Target, a periplasmic fimbrial chaperone protein from Enterobacterales: MKGTPEDVAGNLRWVETGNKLKVENPTPFYMNLASVTVGGKPITGLEYIPPFADKTLNMPGGTRGDIEWSIITDFGGESHPFHYVLK

Starting nanobody (VHH): QVQLQESGGGLVQAGGSLRLSCAASGSIASFNLMDWDRQAPGKQRELVATILKDGARNYADSVKGRFTISRDNAKNTVYLQMNSLKPEDTAVYYCNARKVDSSGYVEDYWGQGTQVTVSS

A model of the two together, with the target as the first chain:
């Protein structure tokens, strides 16, 4: 009951497998991605991720680096960015 | 800097139960989310159960009704009670915890894993 998607959007998990980028949503909220970059390069084809589900996005081969993302908030605006170092 | 240590894995017959523990070296009260994941040989790691800071819980469909995640902030420990175990539950189980700082930087912490083997 408490919290908003923005409060927990930092909990999204990111996994690289070849030319794919998997995002896992371990939260009870729908996560509507507003922007995603990997090493500063934008990822296209963004989707929402249902609660406790995952999605796979296309990532150009050889792209590595920090992942930065934001979500669309409950009021339609863009959240502050979140940052994660991909292993 | 928090370290996580899983314990409680082992060999059990199908239909049996195990309780996994994930002990933290520091306070877990401030973590935004704690998870149990598992990875079977030759498969990708999968989310099994999650518990949010406010106590909300979520489970993979494959374990709903059989597994229960819980936390004890006073003991800095997260548990996974696994009942009605099946051979397909065989995996290394990992504990994970996350903090997000005020600038949006995510830190996560992983344990080393504990093996669960379910024989038929």
């Amino acid at each position: 009951m408490k919290g908003t998607p923005e409060d927990v959007a930092g909990n999204l998990r990111w996994v690289e497998t070849g030319n794919k980028l998997k995002v896992e949503n371990p939260t009870p909220f729908y996560m509507n991605l507003a922007s995603v970059t990997v090493g500063g390069k934008p990822i296209t084809g963004l989707e929402y991720i249902p609660p406790f589900a995952d999605k796979t996005l296309n990532m150009p081969g050889g792209t590595r680096g920090d992942i930065e993302w934001s979500i669309i908030t409950d009021f339609g605006g863009e959240s502050h960015p979140f940052h994660y170092v991909l292993k | 800097q928090v370290q996580l240590q899983e314990s409680g894995g082992g060999l059990v017959q199908a239909g049996g139960s195990l309780r996994l523990s994930c002990a933290a070296s520091g306070s877990i009260a401030s973590f935004n989310l704690m998870d149990w994941d598992r990875q079977a040989p030759g498969k990708q790691r999968e989310l099994v159960a999650t518990i949010l800071k406010d106590g909300a819980r979520n489970y993979a469909d494959s374990v709903k009704g059989r597994f229960t995640i819980s936390r004890d902030n006073a003991k800095n420990t997260v548990y996974l009670q696994m009942n009605s175990l099946k051979p397909e539950d065989t995996a290394v189980y990992y504990c994970n915890a996350r903090k997000v700082d005020s600038s949006g930087y995510v830190e996560d912490y992983w344990g080393q894993g504990t093996q669960v083997t379910v024989s038929s």

Residues are numbered sequentially along each chain, not by an antibody scheme. Every structure and outcome here reflects how a prediction model sees the interface, and none comes from an experiment.

The site spans several patches. The nanobody's Leu47, Thr50, Leu52 and Asn58 cover a surface formed by target Pro26, Pro28 and Phe52. Framework Asp35 and Asp37 form salt bridges with target Arg13. CDR3 reaches from target Gly10 and Asn11 to the strand carrying Phe82, His83 and Tyr84. Each round starts from the parent, the best design so far.

## Round 1: positions 33 and 108

With p.Leu33His and p.Asp108Ile together, predicted binding is far weaker. In the parent, CDR1 Leu33 rests against target Asn11 and Pro26, and CDR3 Asp108 hydrogen-bonds to target Tyr84. The variant cannot be placed reliably on the target. A bulky polar ring at 33 or the loss of the hydrogen-bonding group at 108 could be responsible.

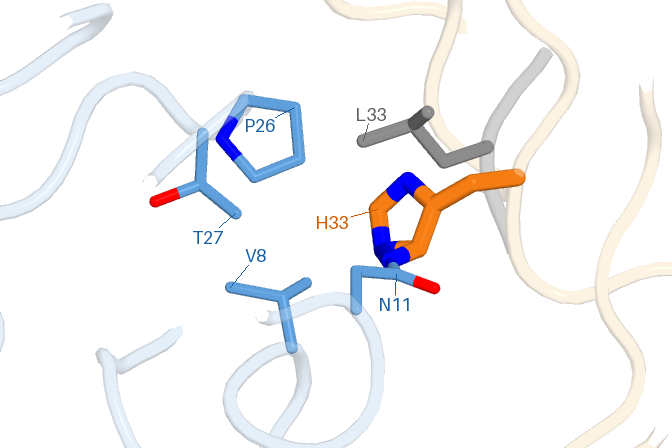
p.Leu33His near target Val8, Asn11, Pro26 and Thr27, with the old side chain gray, the new one orange and target residues blue. In every panel, a dashed line is a polar contact in that particular model; the discussion ignores those that don't recur across predictions.

## Round 2: position 33

p.Leu33Ala is expected to enhance affinity greatly, and is carried forward. Alanine gives up leucine's contact with target Pro26 and only grazes Asn11, while binder Thr50 loses target Phe52. Lost contacts do not explain a gain, but leucine may have crowded this spot and kept the surfaces from settling together.

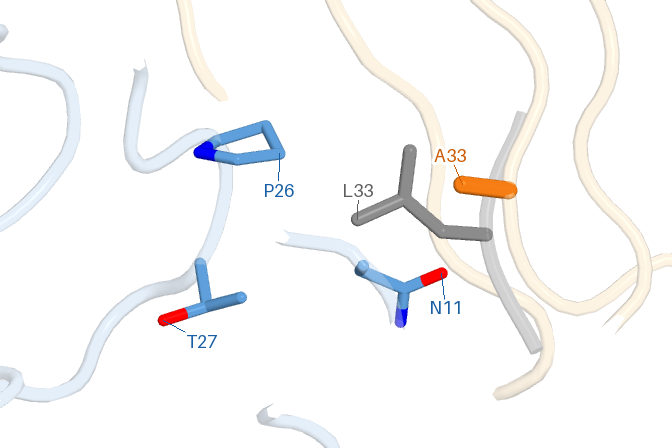
p.Leu33Ala beside target Asn11, Pro26 and Thr27.

## Round 3: position 32

Predicted binding is stronger with p.Asn32Asp, which joins the parent. Both side chains at this CDR1 position only brush target Asn11, but binder Arg98 gains a hydrogen bond to that residue. The benefit may be indirect, with the new negative charge helping to orient the arginine.

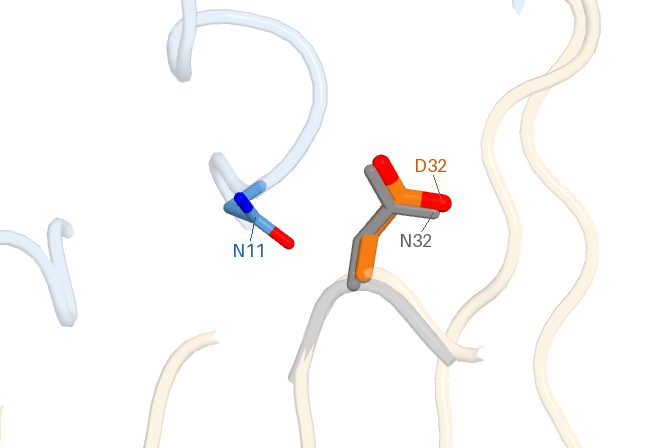
p.Asn32Asp beside target Asn11.

## Round 4: position 54

The substitution p.Asp54Trp is expected to reduce affinity. CDR2 Asp54 lies at the fringe of target Lys2, whereas tryptophan reaches Val8 and Phe29, and binder Leu52 picks up target Pro28. The added contact does not pay off, perhaps because the large ring fits awkwardly or a distant attraction to the lysine is lost.

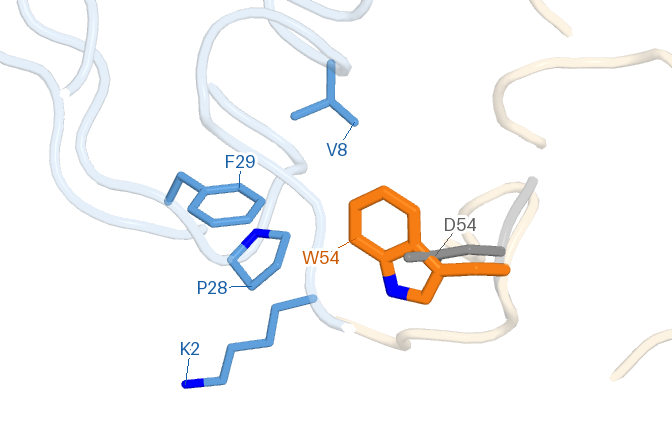
p.Asp54Trp with target Lys2, Val8, Pro28 and Phe29.

## Round 5: position 106

p.Val106Ile weakens predicted binding. CDR3 Val106 nestles among target Gly10, Trp69, His83 and Tyr84 and forms a backbone hydrogen bond with His83. Isoleucine keeps that bond but no longer packs against His83, suggesting little room for an extra carbon.

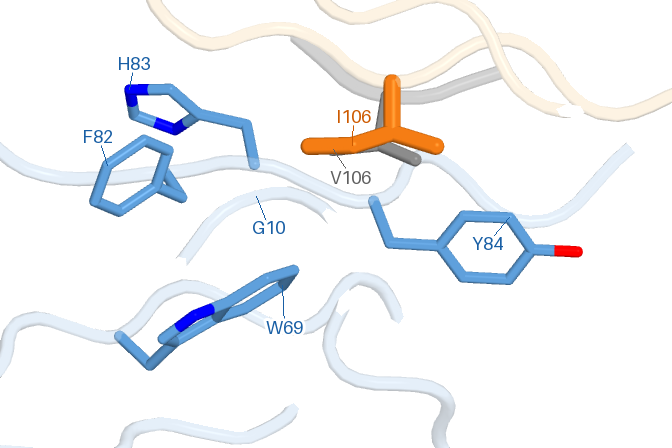
p.Val106Ile among target Gly10, Trp69, Phe82, His83 and Tyr84.

## Round 6: position 58

Predicted binding is weaker with p.Asn58Arg. CDR2 Asn58 hydrogen-bonds to the backbone of target Pro26 and lies against Phe52. Arginine keeps Phe52 and reaches Pro28, but forfeits the hydrogen bond, and binder Arg98 loses its added bond to target Asn11. A charged tip may suit this largely nonpolar patch poorly.

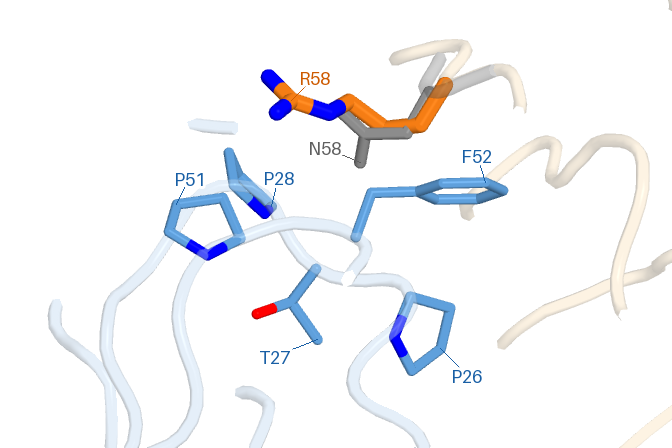
p.Asn58Arg with target Pro26, Thr27, Pro28, Pro51 and Phe52.

## Round 7: position 58

p.Asn58Asp is expected to reduce affinity sharply. Aspartate holds no lasting contact with the target, and the nanobody shifts, separating its Leu47 from target Arg13 and its Leu52 from target Thr27. Although similar in size to asparagine, aspartate cannot donate a hydrogen bond to a backbone carbonyl, and its charge is probably costly to bury here.

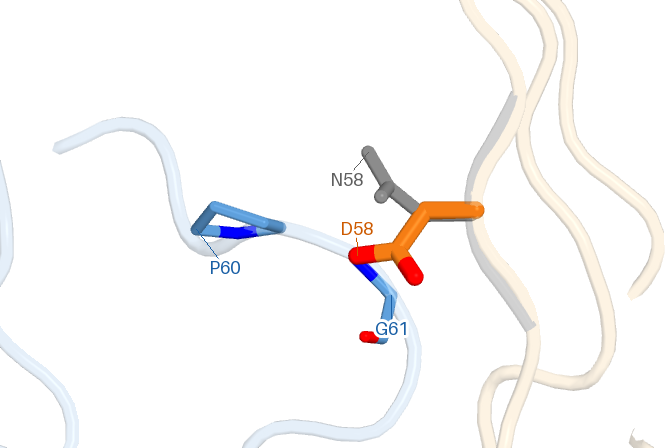
p.Asn58Asp, with the old binder laid onto the new pose and target Pro60 and Gly61 drawn.

## Round 8: position 59

p.Tyr59Ile leaves predicted binding essentially unchanged, so the parent stays. CDR2 Tyr59 only skims target Phe52, and isoleucine makes no consistent contact. The ring appears to contribute little.

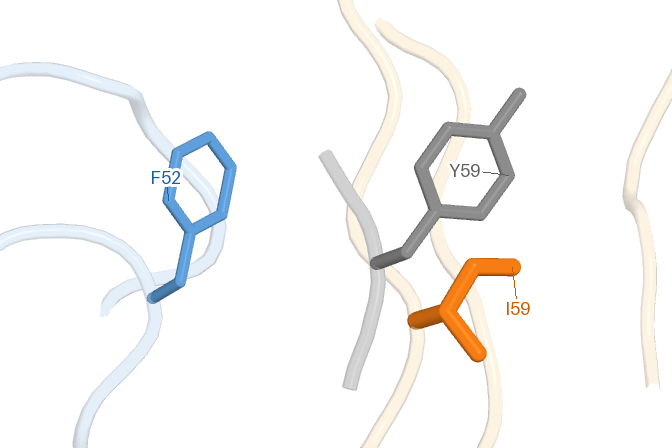
p.Tyr59Ile near target Phe52.

## Round 9: position 52

With p.Leu52Ile, affinity is expected to fall. CDR2 Leu52 sits against target Thr27, while isoleucine makes only glancing contact with Val8, Asn11 and Pro26. Binder Arg98 also loses packing and a hydrogen bond at target Asn11. Branching closer to the backbone seems to spoil the fit despite the identical size.

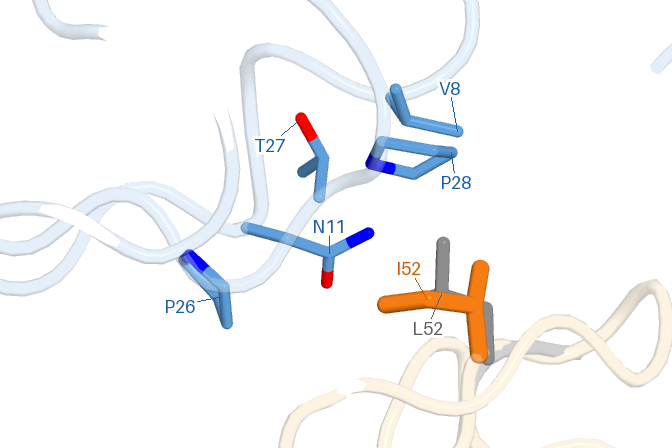
p.Leu52Ile with target Val8, Asn11, Pro26, Thr27 and Pro28.

## Round 10: positions 32 and 100

Combining p.Asp32Glu with p.Val100Leu makes predicted binding much weaker. Glutamate stays peripheral to target Asn11 and approaches Asp7, a like charge. CDR3 Val100 touches both target Gly10 and Phe82, but leucine retains only Phe82. Either longer side chain could be at fault, and a new hydrogen bond from binder Asn58 to the target Thr27 backbone does not compensate.

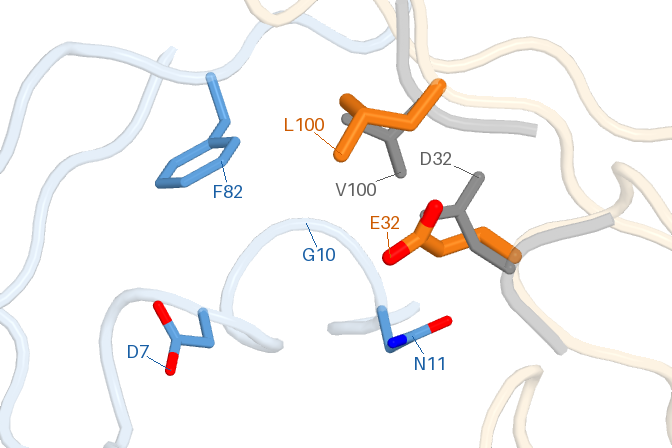
p.Val100Leu and p.Asp32Glu with target Asp7, Gly10, Asn11 and Phe82.

## Round 11: position 104

p.Gly104Ala is expected to reduce affinity. The CDR3 backbone at this position hydrogen-bonds to target His83 both before and after. The new methyl group meets target Phe82, but binder Val100 loses that ring, so even a small side chain may disturb the loop's seating.

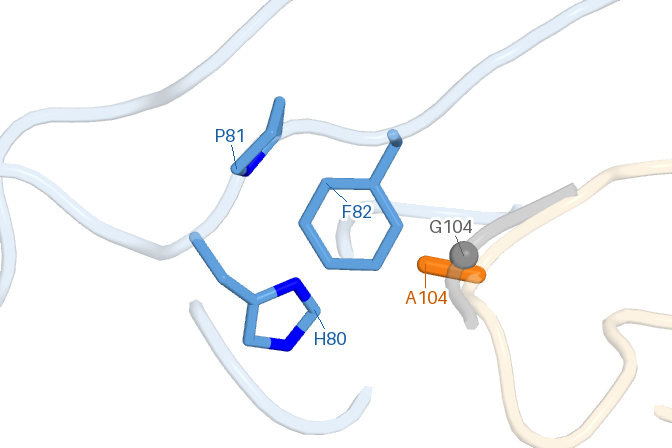
p.Gly104Ala near target His80, Pro81 and Phe82.

## Round 12: position 104

Predicted binding is far weaker with p.Gly104Val. The backbone bond to target His83 survives, but valine adds no packing, and binder Arg98 loses a hydrogen bond to target Asn11. The loop may need a backbone shape that glycine adopts easily and a branched residue resists.

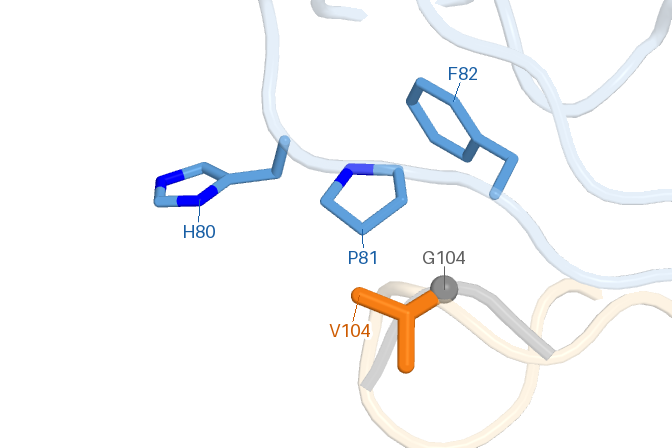
p.Gly104Val near target His80, Pro81 and Phe82.

## Round 13: positions 56 and 58

The pair p.Ala56Ser and p.Asn58Met is expected to enhance affinity, and both enter the parent. CDR2 position 56 stays clear of the target. Methionine trades asparagine's hydrogen bond to target Pro26 for packing across Thr27, Pro28 and Phe52, and binder Ala60 also reaches Phe52. A flexible, uncharged chain plausibly suits this patch better than arginine or aspartate, although neither substitution is tested alone.

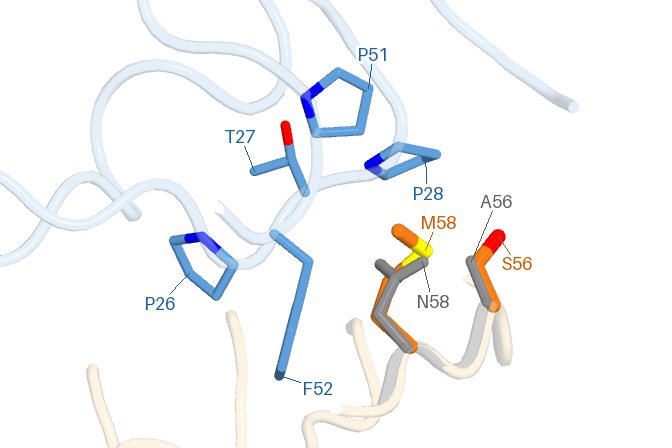
p.Asn58Met and p.Ala56Ser with target Pro26, Thr27, Pro28, Pro51 and Phe52.

## Round 14: positions 59 and 104

Together, p.Tyr59Trp and p.Gly104Met give weaker predicted binding. Tryptophan, like tyrosine, only skims target Phe52. Methionine keeps the backbone bond to target His83 and touches Phe82, but binder Val106 loses its packing against His83 and binder Arg98 loses a bond to target Asn11. This fits the earlier results at 104, though the tryptophan may share responsibility.

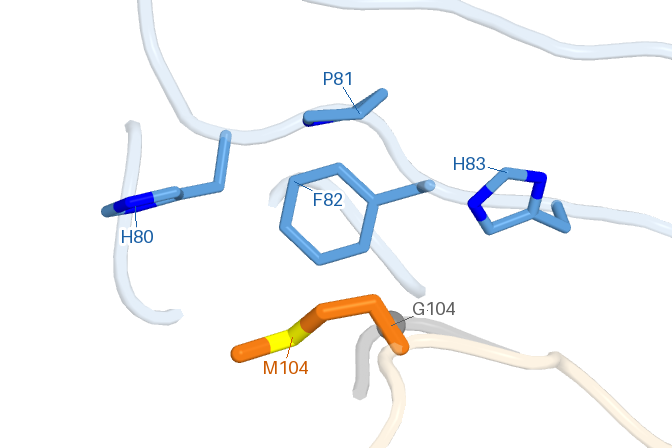
p.Gly104Met near target His80, Pro81, Phe82 and His83.

## Round 15: position 59

Predicted binding holds steady with p.Tyr59Gly, which is not retained. The position remains marginal to target Phe52, while binder Met58 gains target Pro51. That the whole side chain can go suggests it carries little of the interface.

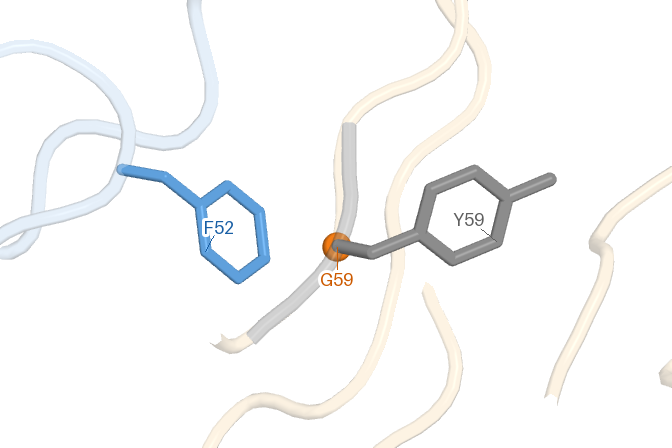
p.Tyr59Gly near target Phe52.

## Round 16: position 103

p.Ser103Arg makes no appreciable difference to expected affinity, and the parent stands. Both residues at this CDR3 position have only faint contact with target Pro81 and His83, so the arginine probably faces solvent. Binder Tyr105 gains target Val85 without evident benefit.

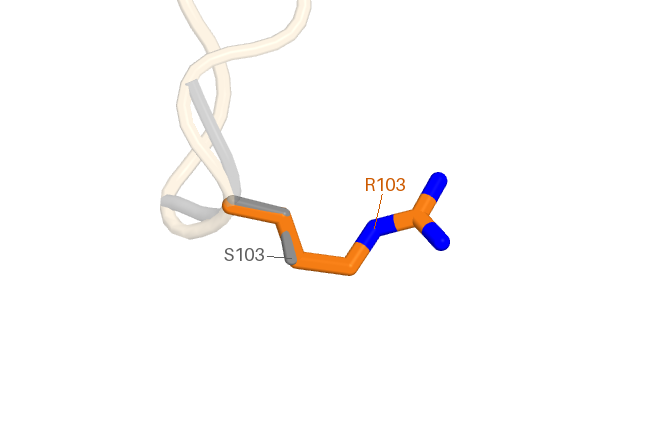
p.Ser103Arg, with no target residue close enough to be drawn.

## Round 17: positions 98 and 106

A large drop in predicted affinity follows p.Arg98Leu with p.Val106Asn. CDR3 Arg98 hydrogen-bonds to the backbone and side chain of target Asn11 and lies against Arg13. Leucine removes the like charge beside Arg13 but retains only packing against Asn11. Asn106 bonds to the backbone at target Gly10 and Leu12, yet loses valine's contact with Trp69. These new bonds apparently cannot offset the losses, and the two substitutions' effects cannot be separated.

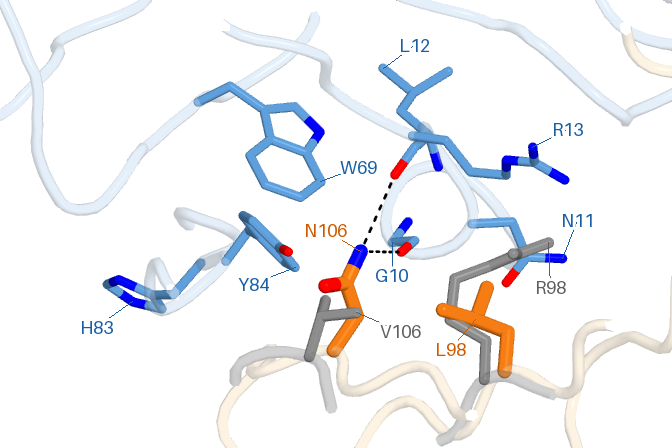
p.Val106Asn and p.Arg98Leu with target Gly10, Asn11, Leu12, Arg13, Trp69, His83 and Tyr84.

## The resulting design

The best design comes from round 13 and carries p.Asn32Asp, p.Leu33Ala, p.Ala56Ser and p.Asn58Met. Its interface is modelled with confidence, and its predicted binding is far stronger than the starting nanobody's.

Sequence: QVQLQESGGGLVQAGGSLRLSCAASGSIASFDAMDWDRQAPGKQRELVATILKDGSRMYADSVKGRFTISRDNAKNTVYLQMNSLKPEDTAVYYCNARKVDSSGYVEDYWGQGTQVTVSS

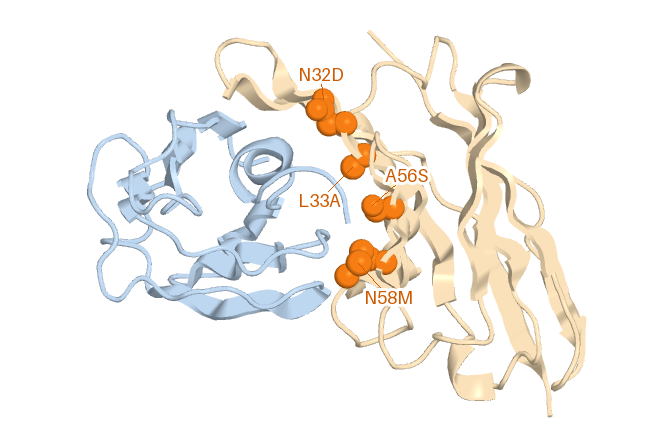
The whole final complex, with the target pale blue, the binder pale orange and side chains that differ from the start as orange spheres.

## What this target wants

Near target Asn11, the predictions favor a small side chain at binder position 33 and aspartate at 32. Arg98 supplies hydrogen bonds there, although it is never varied alone. Over target Pro26 to Pro28 and Phe52, they favor leucine at 52 and an uncharged residue at 58, with methionine, alongside Ser56, faring best.

Along the target's Phe82 to Tyr84 strand, the favored CDR3 keeps glycine at 104, compact valines at 100 and 106, and its backbone bonds to His83. The final model also pairs binder Asp35 and Asp37 with target Arg13, and binder Glu107 and Asp108 with target Lys87, though no round isolates these salt bridges.

Binder positions 59 and 103 appear tolerant. The predictions argue against charge at 58, isoleucine at 52 and extra bulk at 33, 54, 104 or 106, even where a larger side chain touches more of the target.